Researcher: The target is the VWFA domain of mouse matrilin-2, an extracellular matrix protein.

Target sequence: DLVFVIDGSKSLGEENFETVKHFVTGIIDSLAVSPKAARVGLLQYSTQVRTEFTLRGFSSAKEMKKAVTHMKYMGKGSMTGLALKHMFERSFTQVEGARPPSTQVPRVAIVFTDGRAQDDVSEWASKAKANGITMYAVGVGKAIEEELQEIASEPIDKHLFYAEDFSTMGEISEKL

Starting minibinder, 64 residues: SEERRRRIRALRFELAQLKMQLTLLNIFLAAAGDDEELKREIRRRIEERKKRKGEVMRMLREEQ

Folding the sequences together gives this model.
């Protein structure tokens, strides 16, 4: 079970939001999506949290990619903590299509943000990780790394990514 | 030049995307259980992405 959590705040900007869409559609395209394999859900957040589709909502990558491509940018606040709460309390429920914990199906959340949350992120990030959700953080634009580190699961270097030029600077150095 | 910088940005974007794709594919491979058809398909996707990742890394080294 995979849930994308997409920052749609004003600070992110329309250009970066489109970059996120492209990143996400590429990820979906690579996965073996089906009710028996990978299930995908997606949230956009700003001042409020909007479920664009649930884990049960689509069974094909084509439909998911279409929904992502046509997703409307919210462009307001940055309530990242509220979004993580929604993800934890709502998105990963059997009603929305999450498989029971007894099935041992991995639960993965990928959070795309510029790291400028207006609310407390730490509490809900910690609760999600403590309850078996693997958290990935993807920095977008001129992302503030400290918040991304709060979101990402340990080891942080495996669970923190950047979607643009600045996001790969450390990787290039490491490989040299 | 600006064209070179644009190419570097595009390659870095693709590399980050490939790294995430491989991470997720490996998670789903481990979780596939007894479904050998699914495992075979996931492994195929992993190999395709590993090959492309190597190509992208090479191109980045050439562009600097």
């Amino acid at each position: 079970d995979l849930v994308f959590v997409i920052d749609g705040s004003k600070s992110l900007g329309e250009e970066n939001f489109e970059t996120v869409k492209h990143f996400v559609t590429g990820i979906i395209d690579s996965l073996a999506v089906s009710p028996k394999a990978a299930r995908v859900g997606l949230l956009q957040y700003s001042t409020q949290v909007r479920t664009e589709f649930t884990l049960r909502g689509f069974s094909s990558a084509k439909e998911m990619k279409k929904a992502v491509t046509h997703m409307k940018y919210m462009g307001k606040g940055s309530m990242t903590g509220l979004a993580l709460k929604h993800m934890f309390e709502r998105s990963f429920t059997q009603v929305e299509g999450a498989r029971p914990p007894s099935t041992q199906v991995p639960r993965v959340a990928i959070v795309f943000t510029d790291g400028r949350a207006q609310d407390d992120v730490s509490e809900w990030a910690s609760k999600a990780k403590a309850n078996g959700i693997t958290m990935y953080a993807v920095g977008v634009g001129k992302a503030i790394e400290e918040e991304l580190q709060e979101i990402a699961s340990e080891p942080i270097d495996k669970h923190l990514f950047y979607a643009e030029d600045f996001s790969t600077m450390g990787e290039i150095s490491e490989k040299l | 030049s600006e064209e070179r910088r644009r190419r570097i940005r595009a390659l870095r974007f693709e590399l980050a995307q490939l790294k995430m794709q491989l991470t997720l594919l490996n998670i789903f491979l481990a979780a596939a259980g007894d479904d050998e058809e699914l495992k075979r398909e996931i492994r195929r996707r992993i190999e395709e992405r590993k090959k492309r990742k190597g190509e992208v890394m090479r191109m980045l080294r050439e562009e600097q």

Where does the binder sit?

Modeller: Its first helix lies across a hydrophobic surface that includes target F23, I27, I110, Y136 and F161, while its second helix meets the stretch around target S30 and L31. Every structure and binding outcome discussed here is computed, not measured.

Researcher: Call the best design so far the reference, with each step built on it. Would the binder substitution A31W be worth keeping?

Modeller: Yes, predicted binding improves, and it joins the reference. Alanine, late in the first helix, touches only target P106. Tryptophan also reaches target V105 and hydrogen-bonds to the T103 backbone, so its broad ring and NH group seem to suit this loop.

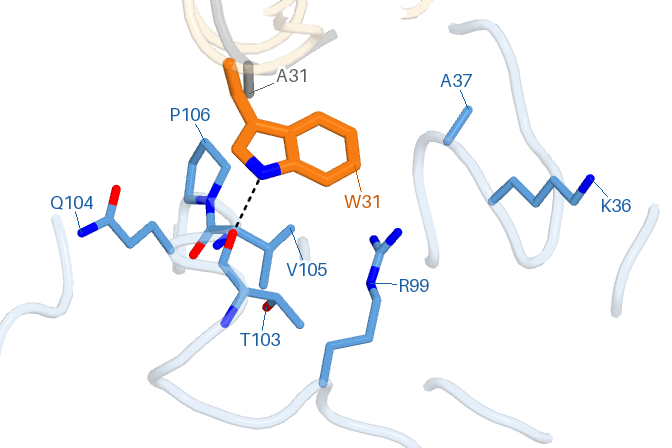
A31W beside target T103, V105 and P106, with the old side chain gray, the new one orange and target residues blue. The close-ups each come from a single predicted structure, whose polar contacts are dashed; the text goes by what most predictions agree on, which may be fewer bonds.

Researcher: Does R6F/A16I/R45V match, exceed or fall short of the reference?

Modeller: It falls far short in predicted binding. Binder F6 gains a contact with target T168, and I16 extends beyond target F23 to F161 and A163. However, valine cannot make the hydrogen bonds from binder R45 to the target backbone at D29, S30 and L31. That loss may outweigh the added packing, though no substitution is isolated.

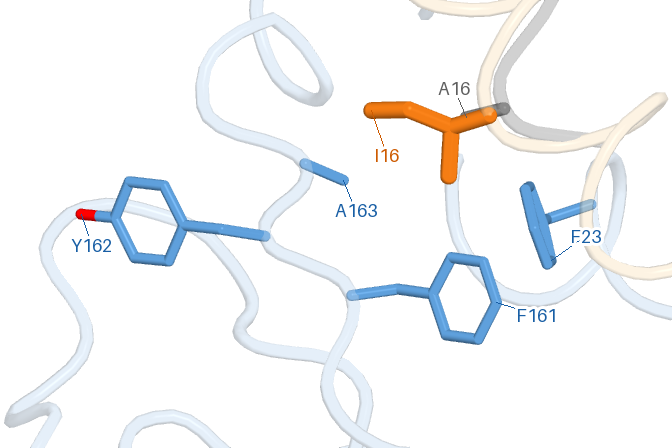
A16I with target F23, F161, Y162 and A163.

Researcher: Does L24E/R45V/R49A reduce binding?

Modeller: Yes, the predicted drop is large, and the binder cannot be placed reliably. In the reference, L24 rests against target L31 and I110, while both arginines meet the target's S30 region. Burying a charge while removing those arginine contacts is a plausible cause.

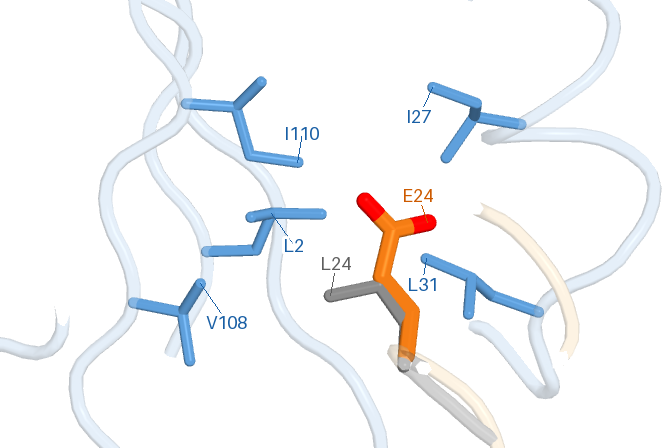
L24E laid onto the earlier design's pose, near target L2, L31 and I110.

Researcher: Can you tell me whether F13L makes a weaker binder?

Modeller: Yes, it is predicted to be much weaker. The binder's phenylalanine lies against T19, H22 and F23 on a target helix. Leucine keeps target F23 and finds F166, but loses the other two, suggesting that the flat ring covers this helix better.

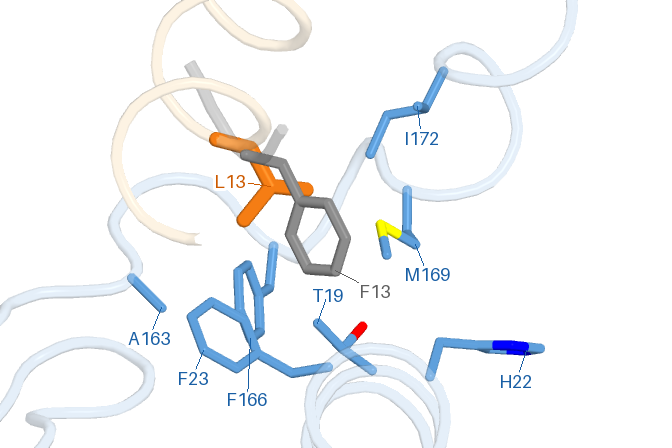
F13L among target T19, H22, F23 and F166.

Researcher: If L24V/W31Y were adopted, would it help?

Modeller: No, computed binding declines sharply. The shorter V24 keeps target L31 but loses I110, and Y31 keeps target P106 without the V105 contact or T103 hydrogen bond. Either loss could matter, despite some new packing elsewhere.

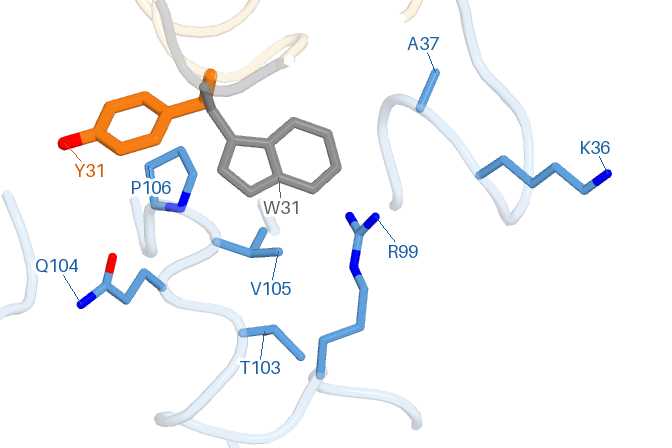
W31Y beside target T103, V105 and P106.

Researcher: How does Q21Y measure up against the reference?

Modeller: Its predicted binding falls far short, with no dependable pose. Binder Q21 hydrogen-bonds to the target G26 backbone and fits against I27 and S30. Tyrosine may be too bulky so close to that helix.

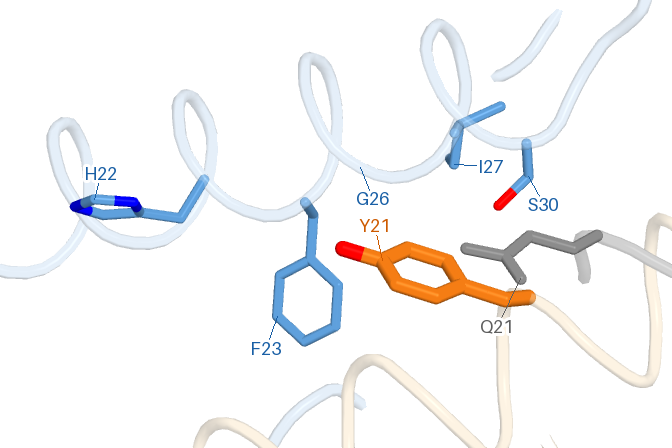
Q21Y near target G26, I27 and S30.

Researcher: Does Q17L/M20V lower binding?

Modeller: Yes, modelled binding drops. Binder L17 trades hydrogen bonds to the target H22 and F23 backbone for packing against G26 and I27. Shortening binder M20 to valine loses target I110 and Y136, which suggests methionine's reach is useful, although the two substitutions are not separated here.

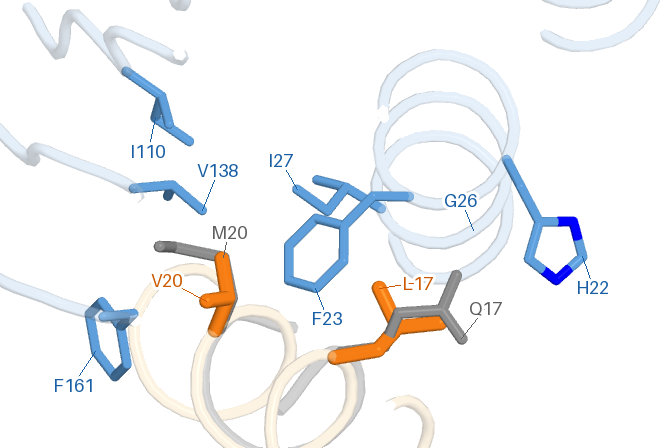
M20V and Q17L with target F23, G26, I27, I110 and F161.

Researcher: Is the binder weaker with L25K?

Modeller: Yes, far weaker in the prediction. Lysine hydrogen-bonds to target S30 but gives up leucine's packing against target L31. Binder L24 also loses that neighbour, and W31 loses its bond to target T103. A long, charged side chain may unsettle how the helix sits.

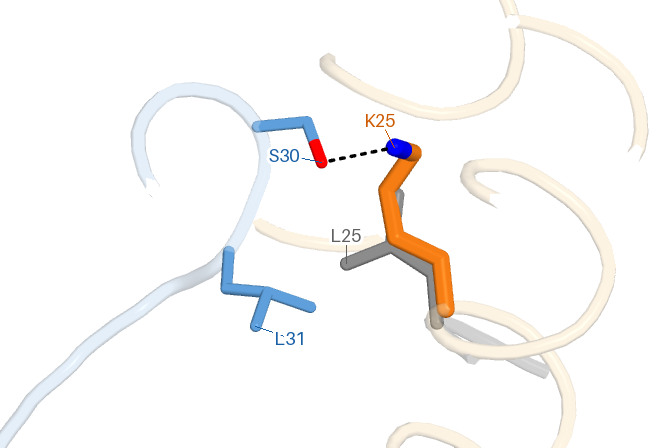
L25K beside target S30 and L31.

Researcher: Would R45G/R49K be worth adopting?

Modeller: No, expected binding declines steeply. Glycine removes the hydrogen bonds from binder R45 to the target backbone at D29, S30 and L31, and K49 only grazes target S30. The second helix probably loses its hold, and glycine may also destabilize it.

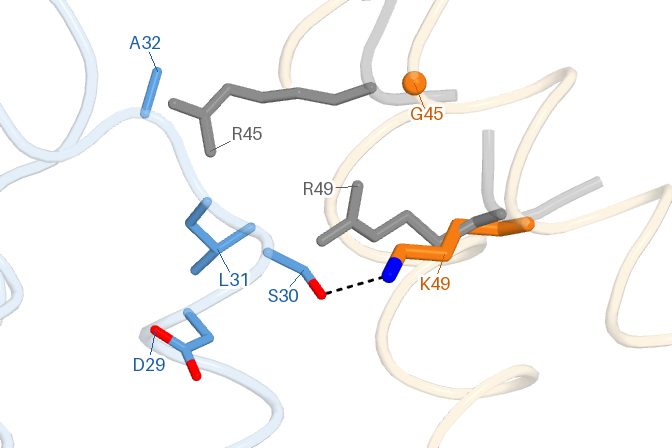
R45G and R49K with target D29, S30, L31 and A32.

Researcher: Does F13T retain the reference's binding, exceed it or fall short?

Modeller: It is predicted to fall short. Threonine leaves target T19, H22 and F23 and merely brushes A163 and E164, while binder Q17 loses its hydrogen bonds to the target backbone. New contacts, including a salt bridge from binder R9 to target E15, apparently cannot replace the ring.

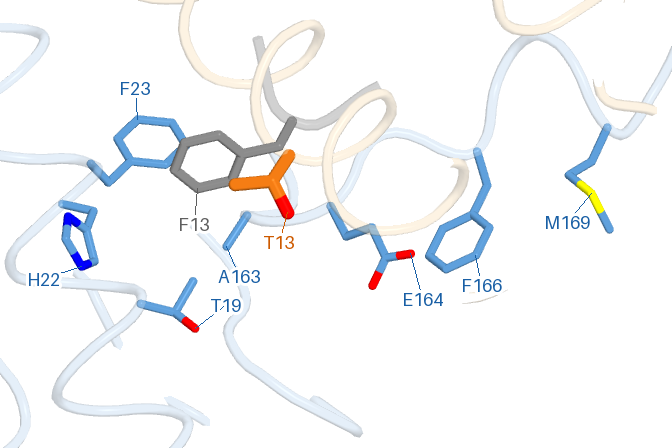
F13T among target T19, H22, F23, A163 and E164.

Researcher: Does W31M/R49L cost any binding?

Modeller: Yes, a great deal by prediction, and the pose becomes uncertain. Methionine cannot donate tryptophan's hydrogen bond to target T103, and leucine replaces an arginine beside polar target S30. Either could contribute.

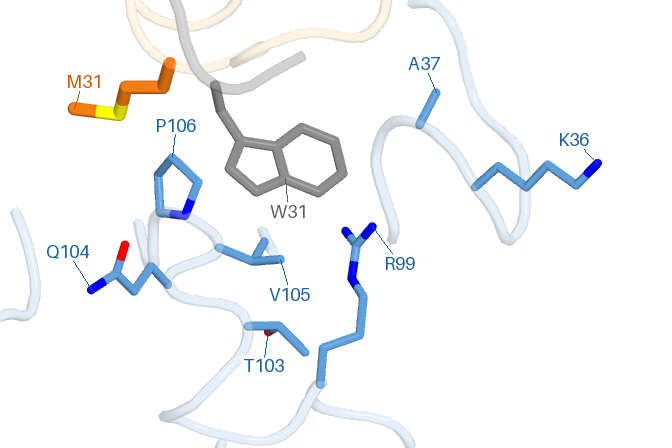
W31M near target T103, V105 and P106.

Researcher: I wonder whether A16E/L25N weakens the binder.

Modeller: It is predicted to be stronger, in fact, and both substitutions join W31 in the reference. Where alanine touches only target F23, E16 also lies against F161 and Y162 and hydrogen-bonds to the Y162 backbone. Binder N25 exchanges packing against target L31 for a bond to the S30 backbone. Both seem to satisfy accessible backbone groups, but neither can be credited alone.

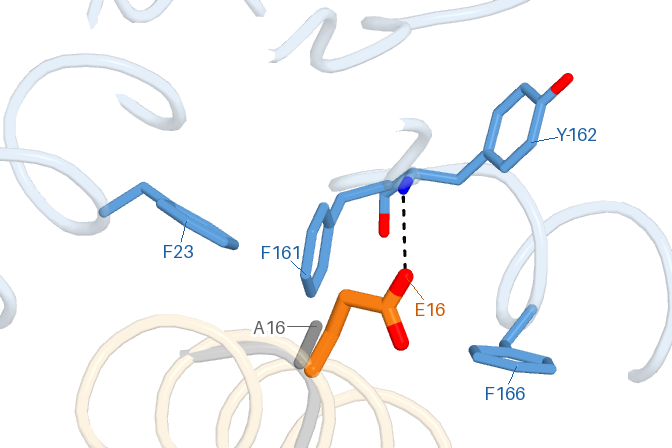
A16E with target F23, F161 and Y162.

Researcher: If A10M/Q17L/F28Y were added, would it be worth keeping?

Modeller: Yes, computed binding improves, and all three enter the reference. Binder M10 reaches target M169 and I172, where alanine has no lasting contact. Y28 keeps target A38 and adds a hydrogen bond to the D1 backbone. L17 again swaps hydrogen bonds for hydrophobic packing along target F23, G26 and I27. Since Q17L also appears in a losing step, its own contribution is unclear.

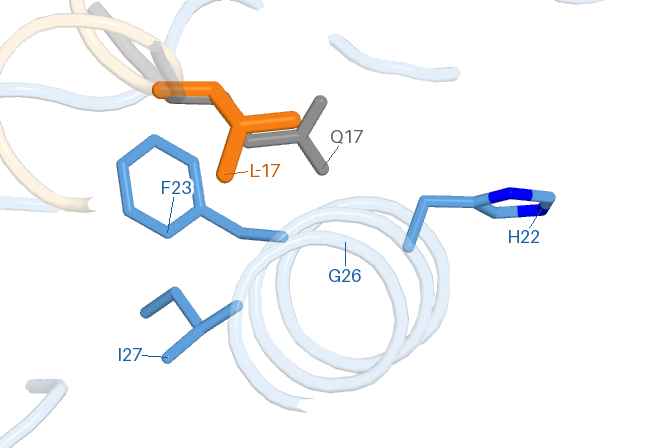
Q17L against target H22, F23, G26 and I27.

Researcher: Where does M20K stand relative to this reference?

Modeller: Far below it in predicted binding, with no trustworthy pose. Binder M20 sits among target F23, I27, I110, Y136 and F161. Lysine has similar reach, so the likely problem is its charge in that hydrophobic pocket.

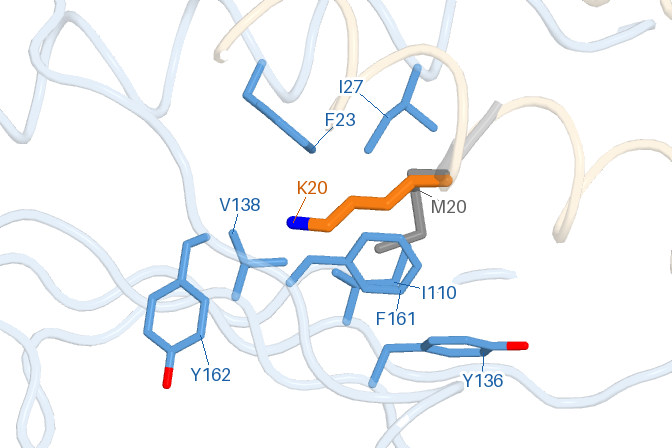
M20K laid onto the earlier design's pose, among target F23, I27, I110, Y136 and F161.

Researcher: Does L17F/N25E reduce binding?

Modeller: Yes, the modelled loss is large, and no clear placement emerges. Phenylalanine may crowd target F23, G26 and I27, where leucine fits. Glutamate lacks the amide donor that binder N25 can offer target S30. Either explanation remains tentative.

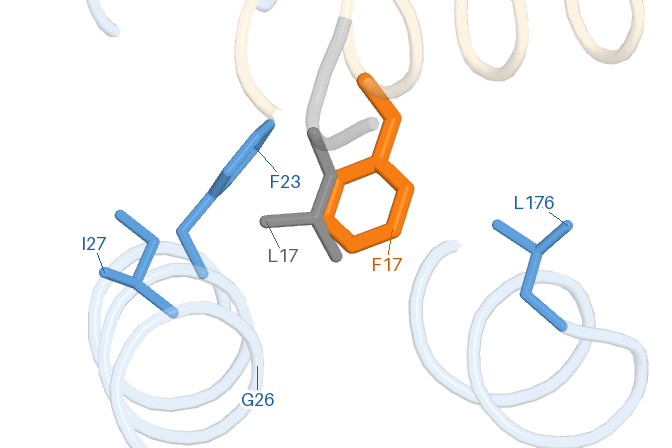
L17F near target F23, G26, I27 and L176.

Researcher: Would you expect a weaker binder from N25M/W31F?

Modeller: Yes, a much weaker one is predicted. Binder M25 touches target S30 without asparagine's hydrogen bonds, and F31 keeps target P106 but loses V105 and the T103 bond. Hydrophobic contact alone seems a poor replacement for this pair.

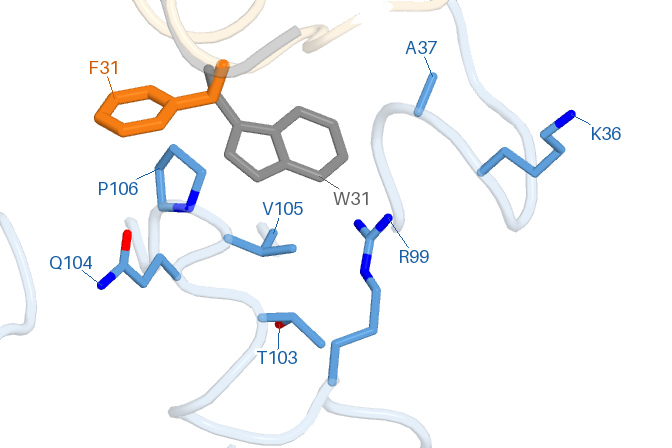
W31F beside target T103, V105 and P106.

Researcher: Which design is best overall?

Modeller: The one carrying A10M/A16E/Q17L/L25N/F28Y/A31W. It is predicted to bind far better than the start, and its interface is modelled with confidence.

Final sequence: SEERRRRIRMLRFELELLKMQLTLNNIYLAWAGDDEELKREIRRRIEERKKRKGEVMRMLREEQ

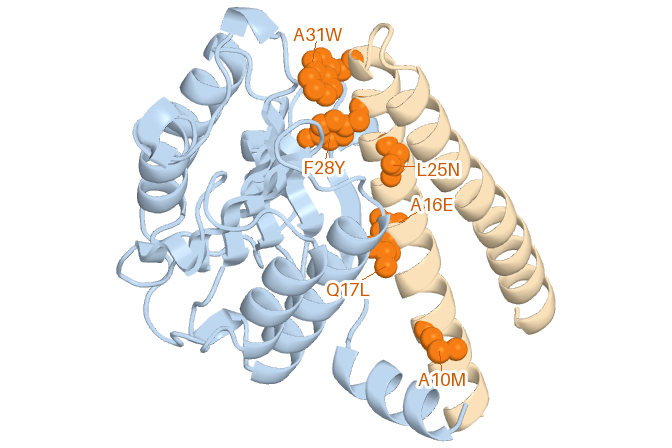
The final complex, with the target pale blue, the binder pale orange and side chains that differ from the start as orange spheres.

Researcher: What does this target want from a binder?

Modeller: The predictions favor a helix with a hydrophobic centre: an aromatic F13 against target T19, H22 and F23, and a long, uncharged M20 reaching target I110 and Y136. Binder leucines 17 and 24 flank that methionine.

Around this centre, they favor side chains that hydrogen-bond to the target backbone. The clearest cases are binder W31 at target T103 and binder Q21 at target G26. Binder E16, N25, Y28 and R45 fit the same pattern, and M10 adds hydrophobic packing, though their support comes from combined substitutions.

They disfavor smaller, nonaromatic residues at binder position 13, lysine at 20 or 25, and tyrosine at 21. Every combination that replaces binder L24, W31, R45 or R49 also lowers predicted binding, so those residues are best kept.